# Fitting a nanobody to a helical repeat surface

A surface that mixes charged and nonpolar side chains poses a chemical problem: a binder must cover the nonpolar parts without leaving buried charges unpaired. The helices of a tetratricopeptide repeat protein from *Saccharopolyspora shandongensis* presented such a surface to a nanobody. Every structure and outcome described here was computed, and none was measured in an assay.

Target sequence: MWRETWQRRRRVLGEDHPGTLIAAAHYCRILIRMNRAAQARPLLADVHKRQQKIFGSDNPDVLSTYLSLAVALYRVGKVGRARHVADSVMAGYRRKFGEGADQVRDAEEQLKPILRVKSRPSKRR

Starting nanobody: QVQLVETGGGLVQTGGSLRLSCKASGRISSIFAVGWFRQAPGKERDFVAKILWKSGSTTYADSVKGRFTISRDNASNMVYLLMNNLKPEDTAVYYCAALELPWVRSSDSEYWDYWGQGTQVTVSS

Predicted starting complex, target first:
Amino acid sequence: MWRETWQRRRRVLGEDHPGTLIAAAHYCRILIRMNRAAQARPLLADVHKRQQKIFGSDNPDVLSTYLSLAVALYRVGKVGRARHVADSVMAGYRRKFGEGADQVRDAEEQLKPILRVKSRPSKRR
Amino acid sequence: QVQLVETGGGLVQTGGSLRLSCKASGRISSIFAVGWFRQAPGKERDFVAKILWKSGSTTYADSVKGRFTISRDNASNMVYLLMNNLKPEDTAVYYCAALELPWVRSSDSEYWDYWGQGTQVTVSS
Repeated sequence: MWRETWQRRRRVLGEDHPGTLIAAAHYCRILIRMNRAAQARPLLADVHKRQQKIFGSDNPDVLSTYLSLAVALYRVGKVGRARHVADSVMAGYRRKFGEGADQVRDAEEQLKPILRVKSRPSKRR
Repeated sequence: QVQLVETGGGLVQTGGSLRLSCKASGRISSIFAVGWFRQAPGKERDFVAKILWKSGSTTYADSVKGRFTISRDNASNMVYLLMNNLKPEDTAVYYCAALELPWVRSSDSEYWDYWGQGTQVTVSS
């Protein structure tokens, strides 16, 4: 059970250990699958913040956590924020892997409904 | 909540062909990807191929590119792995697996959600 794996790694390895953060992110993916995105969202935001600080924004695990945060935001009705996060995720995947990479295609497929959300024109701000 | 049943394994000579089948049943509407992994004796489960459930986009391990083809029949919820130009090093138990939520570590068997029983493929010289 990934919740138990996360809690054990937190105790043994510490809260910021890469293995602890990966387990937490995977537990959040299970929460989203169980239709519990509201519970997953704040934990994903925290995991992403910690991972980003340690590994940088374009690290594949960081991008994957950020992608899951976009999905959680969308599921709880924060669609504008979800689109913003999804755009950032796609930019990161393209920088890291290149435009034609399978990882970019997989991410785009995952984010498809979110990427279709109408965004406000950036020039107005 | 997803069941997977493999068929089609067997004994084949080097250079031969074999087609594996995987029948998916249960809550298949939420599946992101179906894939194949293989495990030779004393080794880890290695990624072989995956197909995204909705788009049909495919990904292959380098060791099988050009020889193996993954495909899906929408009407029957079947996934196939056509294996051409088989080599002794392709000998393994082949597992069908399903992934409900996207994961950047999709080549890592630990993060796949559902598994079939496995089917033996033996390639003789």

Numbering is sequential along each chain and follows no antibody scheme. Of the three binding loops, CDR1 and CDR2 initially lay against the helix carrying target D102, D106 and E109. CDR3 spread across several helices, forming salt bridges with target R33 and D61.

## The CDR1 contact

The first variant carried F32→H in CDR1, and the modelled interface deteriorated. The phenylalanine had rested against target E109 and Q110, whereas the histidine variant could not be placed reliably. A smaller, more polar ring may cover those side chains less well. The starting design was retained.

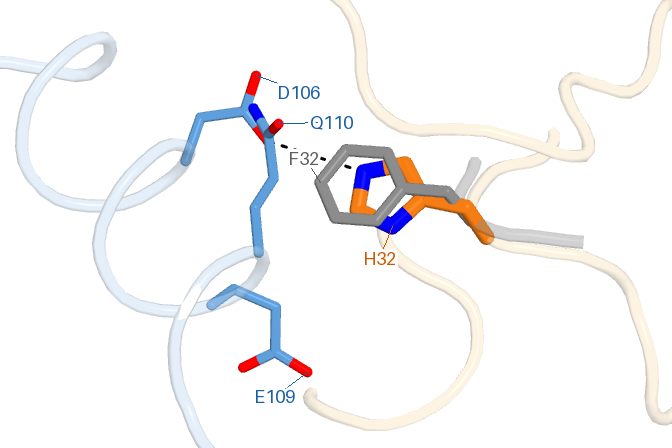
F32→H near target D106, E109 and Q110, with the old side chain in gray, the new one in orange and target residues in blue. Each close-up shows one of several predicted models, with close polar atoms joined by dashes; the description keeps to bonds found in a majority of the models.

## CDR3 and the N-terminal helices

The CDR3 mutation E110→Q was predicted to be advantageous and was carried forward. Both side chains lay against target W2. Elsewhere, binder V104 exchanged packing against target S64 for a backbone hydrogen bond, and binder L101 lost contact with target R33. Glutamine keeps roughly the shape of glutamate without its charge, so it may be easier to shield from water beside a tryptophan.

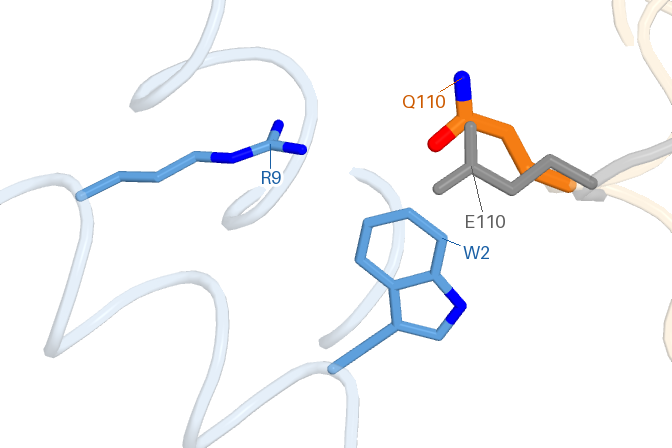
E110→Q with target W2 and R9.

Two further CDR3 mutations, W103→Y and Y111→F, together came out ahead in the prediction. Tryptophan at binder position 103 had touched target R29 and S64; the smaller tyrosine kept the R29 contact and made a backbone hydrogen bond to target Q110. The ring at binder position 111, now without its hydroxyl, stayed against target I22 and H26 but left W2. Binder L101 regained target R33, although it and binder P102 lost backbone hydrogen bonds to target R29. Neither mutation could be credited alone, and both joined E110→Q in the best design so far.

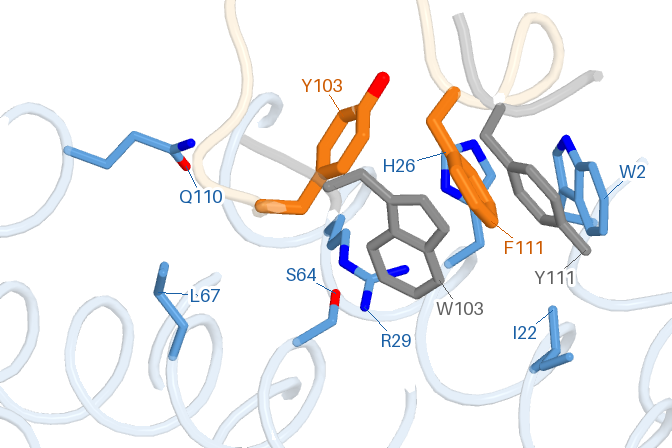
W103→Y and Y111→F among target W2, I22, H26, R29, S64 and Q110.

With L52→V in CDR2 and L101→P in CDR3, predicted binding was essentially unchanged. Binder L52 had leaned on target E109, and binder L101 on target R29 and R33, but their shorter replacements only grazed the surface. New contacts may have compensated: binder P102 settled against target R29 and I32, and binder E100 made a backbone hydrogen bond to target R33. The pair was not kept.

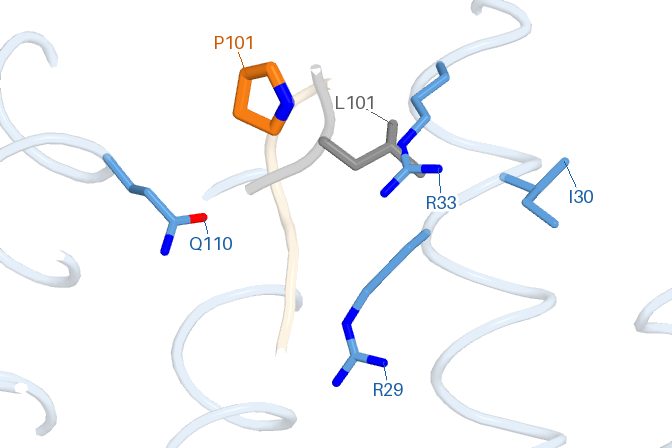
L101→P beside target R29, I30, R33 and Q110.

The binder mutation Q110→I had a strongly negative predicted effect and was discarded. Glutamine had contacted target W2, but with isoleucine no dependable arrangement of the complex emerged. Since glutamine had outperformed both a charged residue and a branched hydrocarbon, this position appeared to suit a neutral, polar side chain.

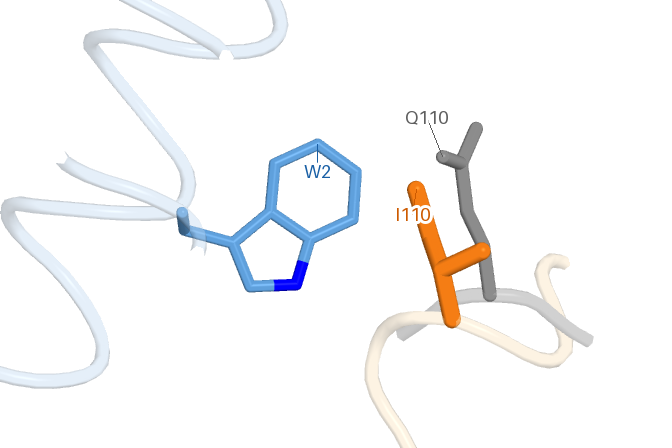
Binder Q110→I next to target W2.

Introducing P102→K and Y103→R into CDR3 was predicted to be severely damaging. The proline had only brushed target R29 and Q110, while the tyrosine had packed against the first and made a backbone hydrogen bond to the second. The variant's position on the target was uncertain. Two added positive charges near target R29 and R33 could have been repelled, although loss of the aromatic ring might also have mattered. Both mutations were dropped.

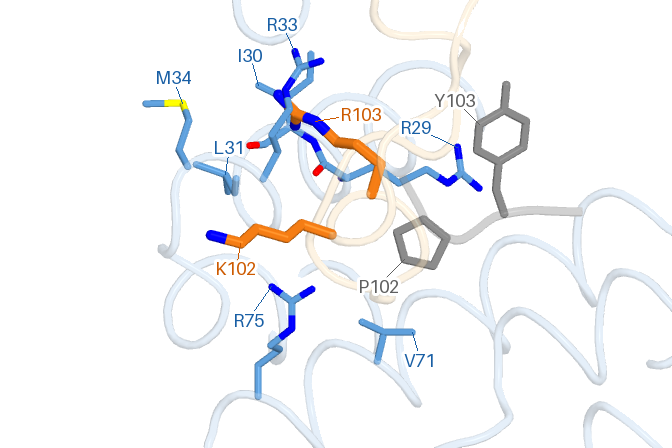
P102→K and Y103→R, laid onto the earlier design's pose, near target R29, R33, M34, V71 and R75.

The CDR3 combination of L101→M and F111→L came out far behind in the prediction and was set aside. Binder L101 had covered target R29 and R33, and binder F111 had covered target I22 and H26. No trustworthy placement remained from which to read new contacts, leaving the cause unresolved. Keeping both residues hydrophobic was evidently not enough.

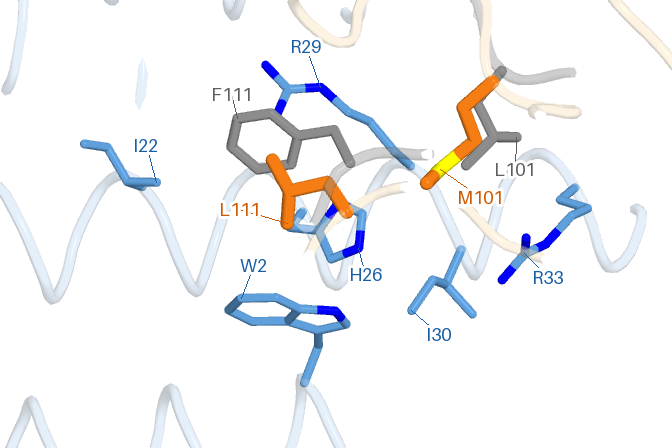
L101→M and F111→L with target W2, I22, H26, R29 and R33.

## Loops facing the acidic helix

When S55→D and T58→W were made in CDR2, the modelled interface deteriorated sharply. The serine had hydrogen bonded to target E109, and aspartate instead put a negative charge beside that carboxylate. The threonine had made a backbone hydrogen bond to target R105, whereas tryptophan found no consistent partner. Charge repulsion was a plausible cause, but the two mutations were not separated, and neither was kept.

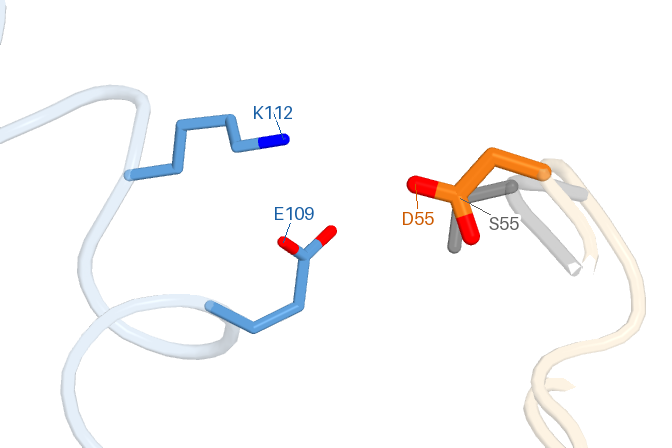
S55→D near target E109 and K112, with the old binder laid onto the new pose.

Pairing L52→H in CDR2 with V104→M in CDR3 greatly reduced predicted binding. Histidine retained the leucine's contact with target E109 and added a hydrogen bond to target D106. Where valine had touched target Y93, methionine also reached S64, L67 and A107. Against these gains, packing was lost between binder T59 and target D102, and between binder R105 and target D61. The contacts at the mutated positions did not explain the decline, and the variant was rejected.

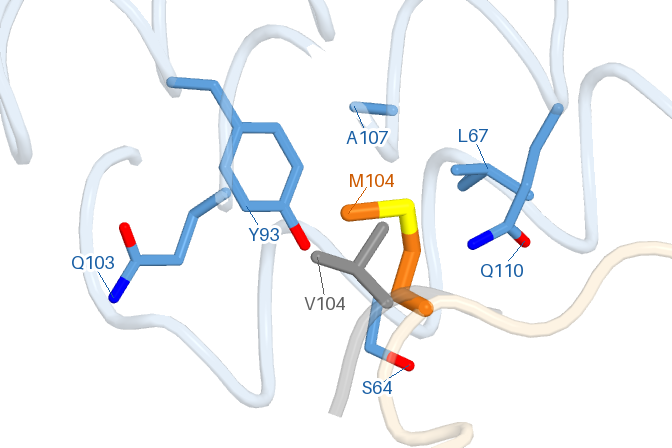
V104→M in the double variant, with target S64, L67, Y93 and A107.

On its own, V104→M was predicted to be tolerated. The longer side chain extended beyond target Y93 to L67, Q103, D106 and A107 without a net benefit, so valine stayed. This comparison implicated L52→H, alone or combined with methionine, in the preceding loss. Burying a polar ring at binder position 52 may have cost more than its hydrogen bond returned.

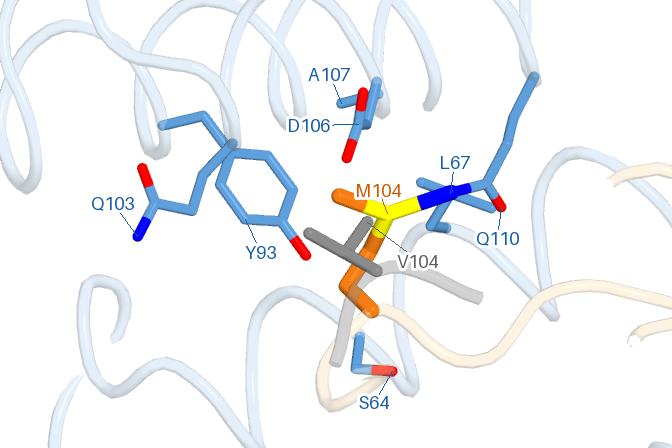
V104→M alone, with target L67, Y93, Q103, D106 and A107.

For F32→S in CDR1 together with T58→E in CDR2, the predicted effect was strongly negative. Neither new residue held a lasting contact. The phenylalanine's packing against target E109 and Q110 disappeared, as did the threonine's backbone hydrogen bond to target R105 and the contact of binder T59 with target D102. The result agreed with earlier losses involving these two positions, without showing which mattered more. The best design so far stood.

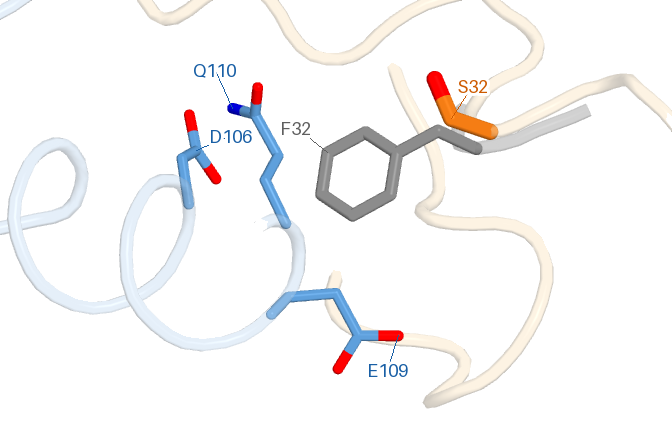
F32→S facing target D106, E109 and Q110.

## The centre and flank of CDR3

The mutation F111→N left predicted binding about the same and was not adopted. Asparagine gave up the ring's contacts with target I22 and H26, and the nanobody shifted. Binder S29, S30 and I31 gained backbone hydrogen bonds to target R33, while binder L52 and S55 parted from target E109. The new arrangement may have offset the missing ring, so the result did not show that phenylalanine contributed nothing.

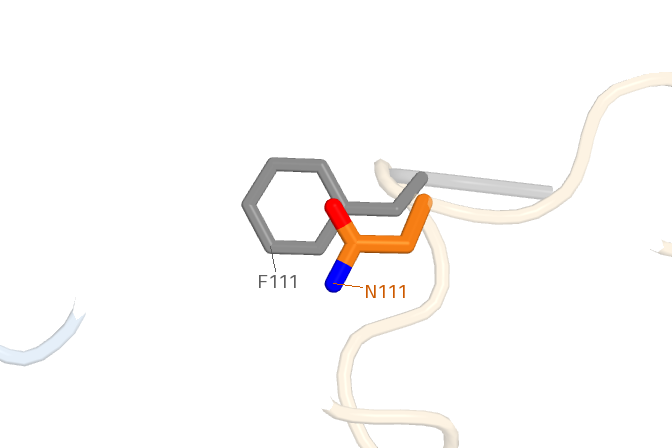
F111→N, with the old binder laid onto the new pose and no target residue close enough to be drawn.

With P102→Y, the modelled interface improved greatly. Proline had made only glancing contact with target R29 and Q110. Tyrosine lay against target Y93, D106, A107 and Q110 and formed a backbone hydrogen bond to that glutamine. Binder L101 recovered its backbone hydrogen bond to target R29, and binder R27 bonded to the backbone of target R33, although some packing was lost elsewhere.

Proline restricts the backbone and has no amide hydrogen to donate. The gain could therefore have come from freeing the main chain as well as from adding a ring. This variant became the best design so far.

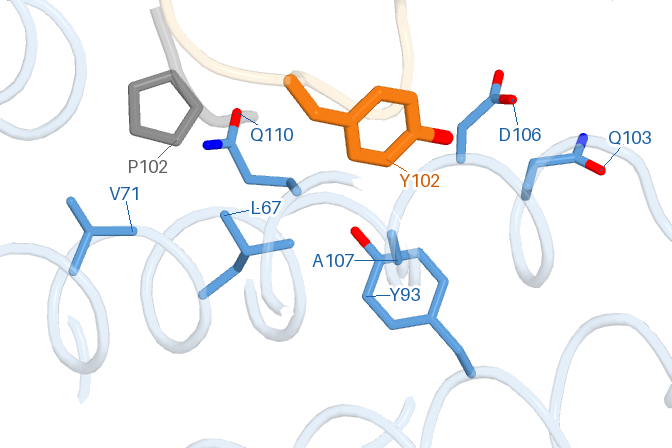
P102→Y among target L67, V71, Y93, D106, A107 and Q110.

In that background, F111→W came out about level in the prediction. Phenylalanine had contacted target W2, I22 and H26, and tryptophan kept the last two while trading W2 for R29. Binder Y103 also exchanged packing against target H26 for D61. The larger ring seemed only to redistribute contacts, and phenylalanine was retained.

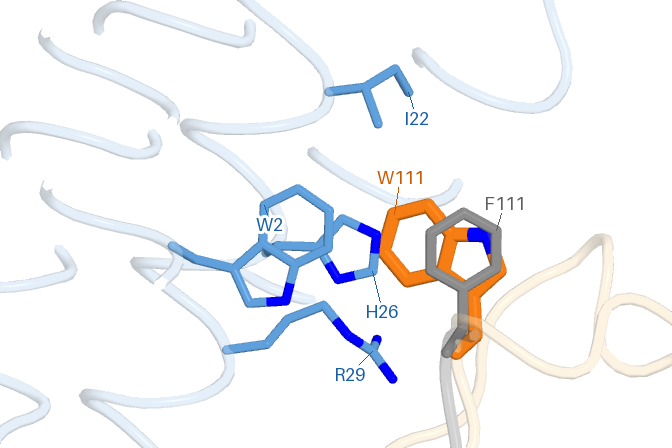
F111→W beside target W2, I22, H26 and R29.

Removing a hydroxyl through Y102→F had a neutral predicted effect. Phenylalanine preserved the tyrosine's contacts, adding packing against target L67 and a backbone hydrogen bond to target R29. The hydroxyl thus appeared dispensable, but the mutation was not carried forward.

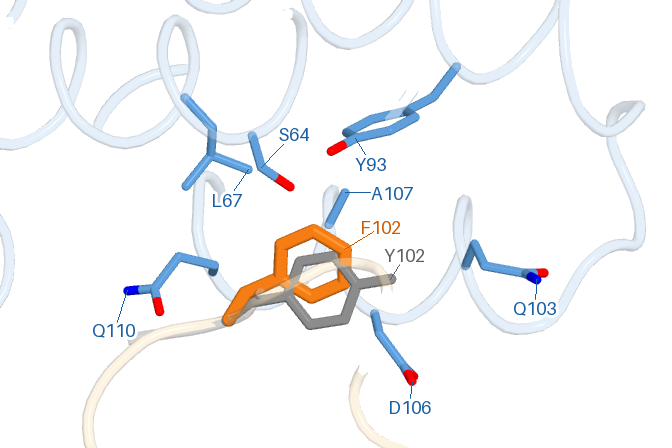
Y102→F with target L67, Y93, D106, A107 and Q110.

Removing the ring through Y102→N was also predicted to be tolerated, and tyrosine again stayed. Asparagine lost the contacts with target Y93 and A107, but still touched D106 and Q110 and made backbone hydrogen bonds to target R29 and Q110. Tyrosine, phenylalanine and asparagine all shared the backbone bond to target Q110. This suggested that their advantage over proline owed more to the main chain than to aromatic packing.

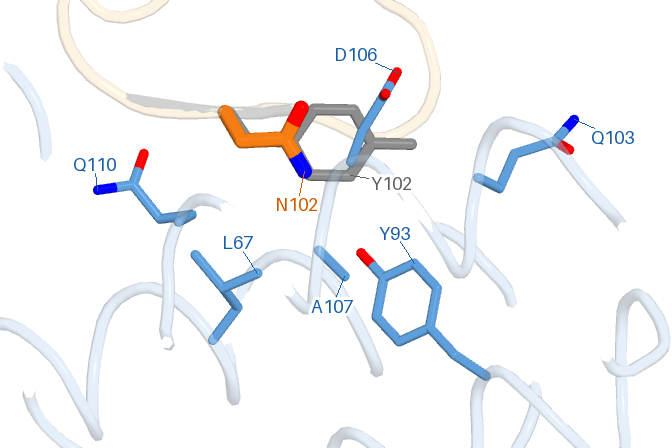
Y102→N with target L67, Y93, D106, A107 and Q110.

## The assembled interface

The best design overall carried P102→Y, W103→Y, E110→Q and Y111→F, all in CDR3. It came out far ahead of the starting nanobody in the prediction, and its interface was modelled with confidence.

Final nanobody: QVQLVETGGGLVQTGGSLRLSCKASGRISSIFAVGWFRQAPGKERDFVAKILWKSGSTTYADSVKGRFTISRDNASNMVYLLMNNLKPEDTAVYYCAALELYYVRSSDSQFWDYWGQGTQVTVSS

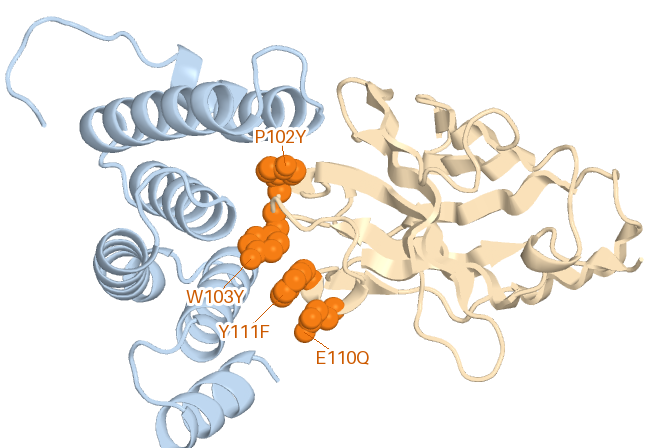
The whole final complex, with the target in pale blue, the binder in pale orange and the side chains that differ from the start as orange spheres.

The predictions favored an interface carried mainly by CDR3. Binder position 102 suited a residue able to make a backbone hydrogen bond to target Q110, with tyrosine, phenylalanine and asparagine serving similarly. Beside it, binder Y103 hydrogen bonded to target D61, and either valine or methionine at 104 supplied nonpolar contact with target Y93. Neutral, polar glutamine was preferred at binder position 110, against target W2. Position 111 accepted phenylalanine or tryptophan over target I22 and H26, and asparagine with a shift in pose.

Around this centre, the predictions favored keeping nonpolar binder F32 and L52 against the acidic helix, along with the small polar S55 and T58. Salt bridges from binder K50, R105 and D113 to target D106, D61 and R33, respectively, completed the interface, although mutation never tested them. The changes to avoid were histidine at binder position 32, isoleucine at 110 and probably histidine at 52. On the weaker evidence of paired mutations, the predictions also disfavored S55→D with T58→W, F32→S with T58→E, L101→M with F111→L, and positive charges at binder positions 102 and 103, close to the target's arginines.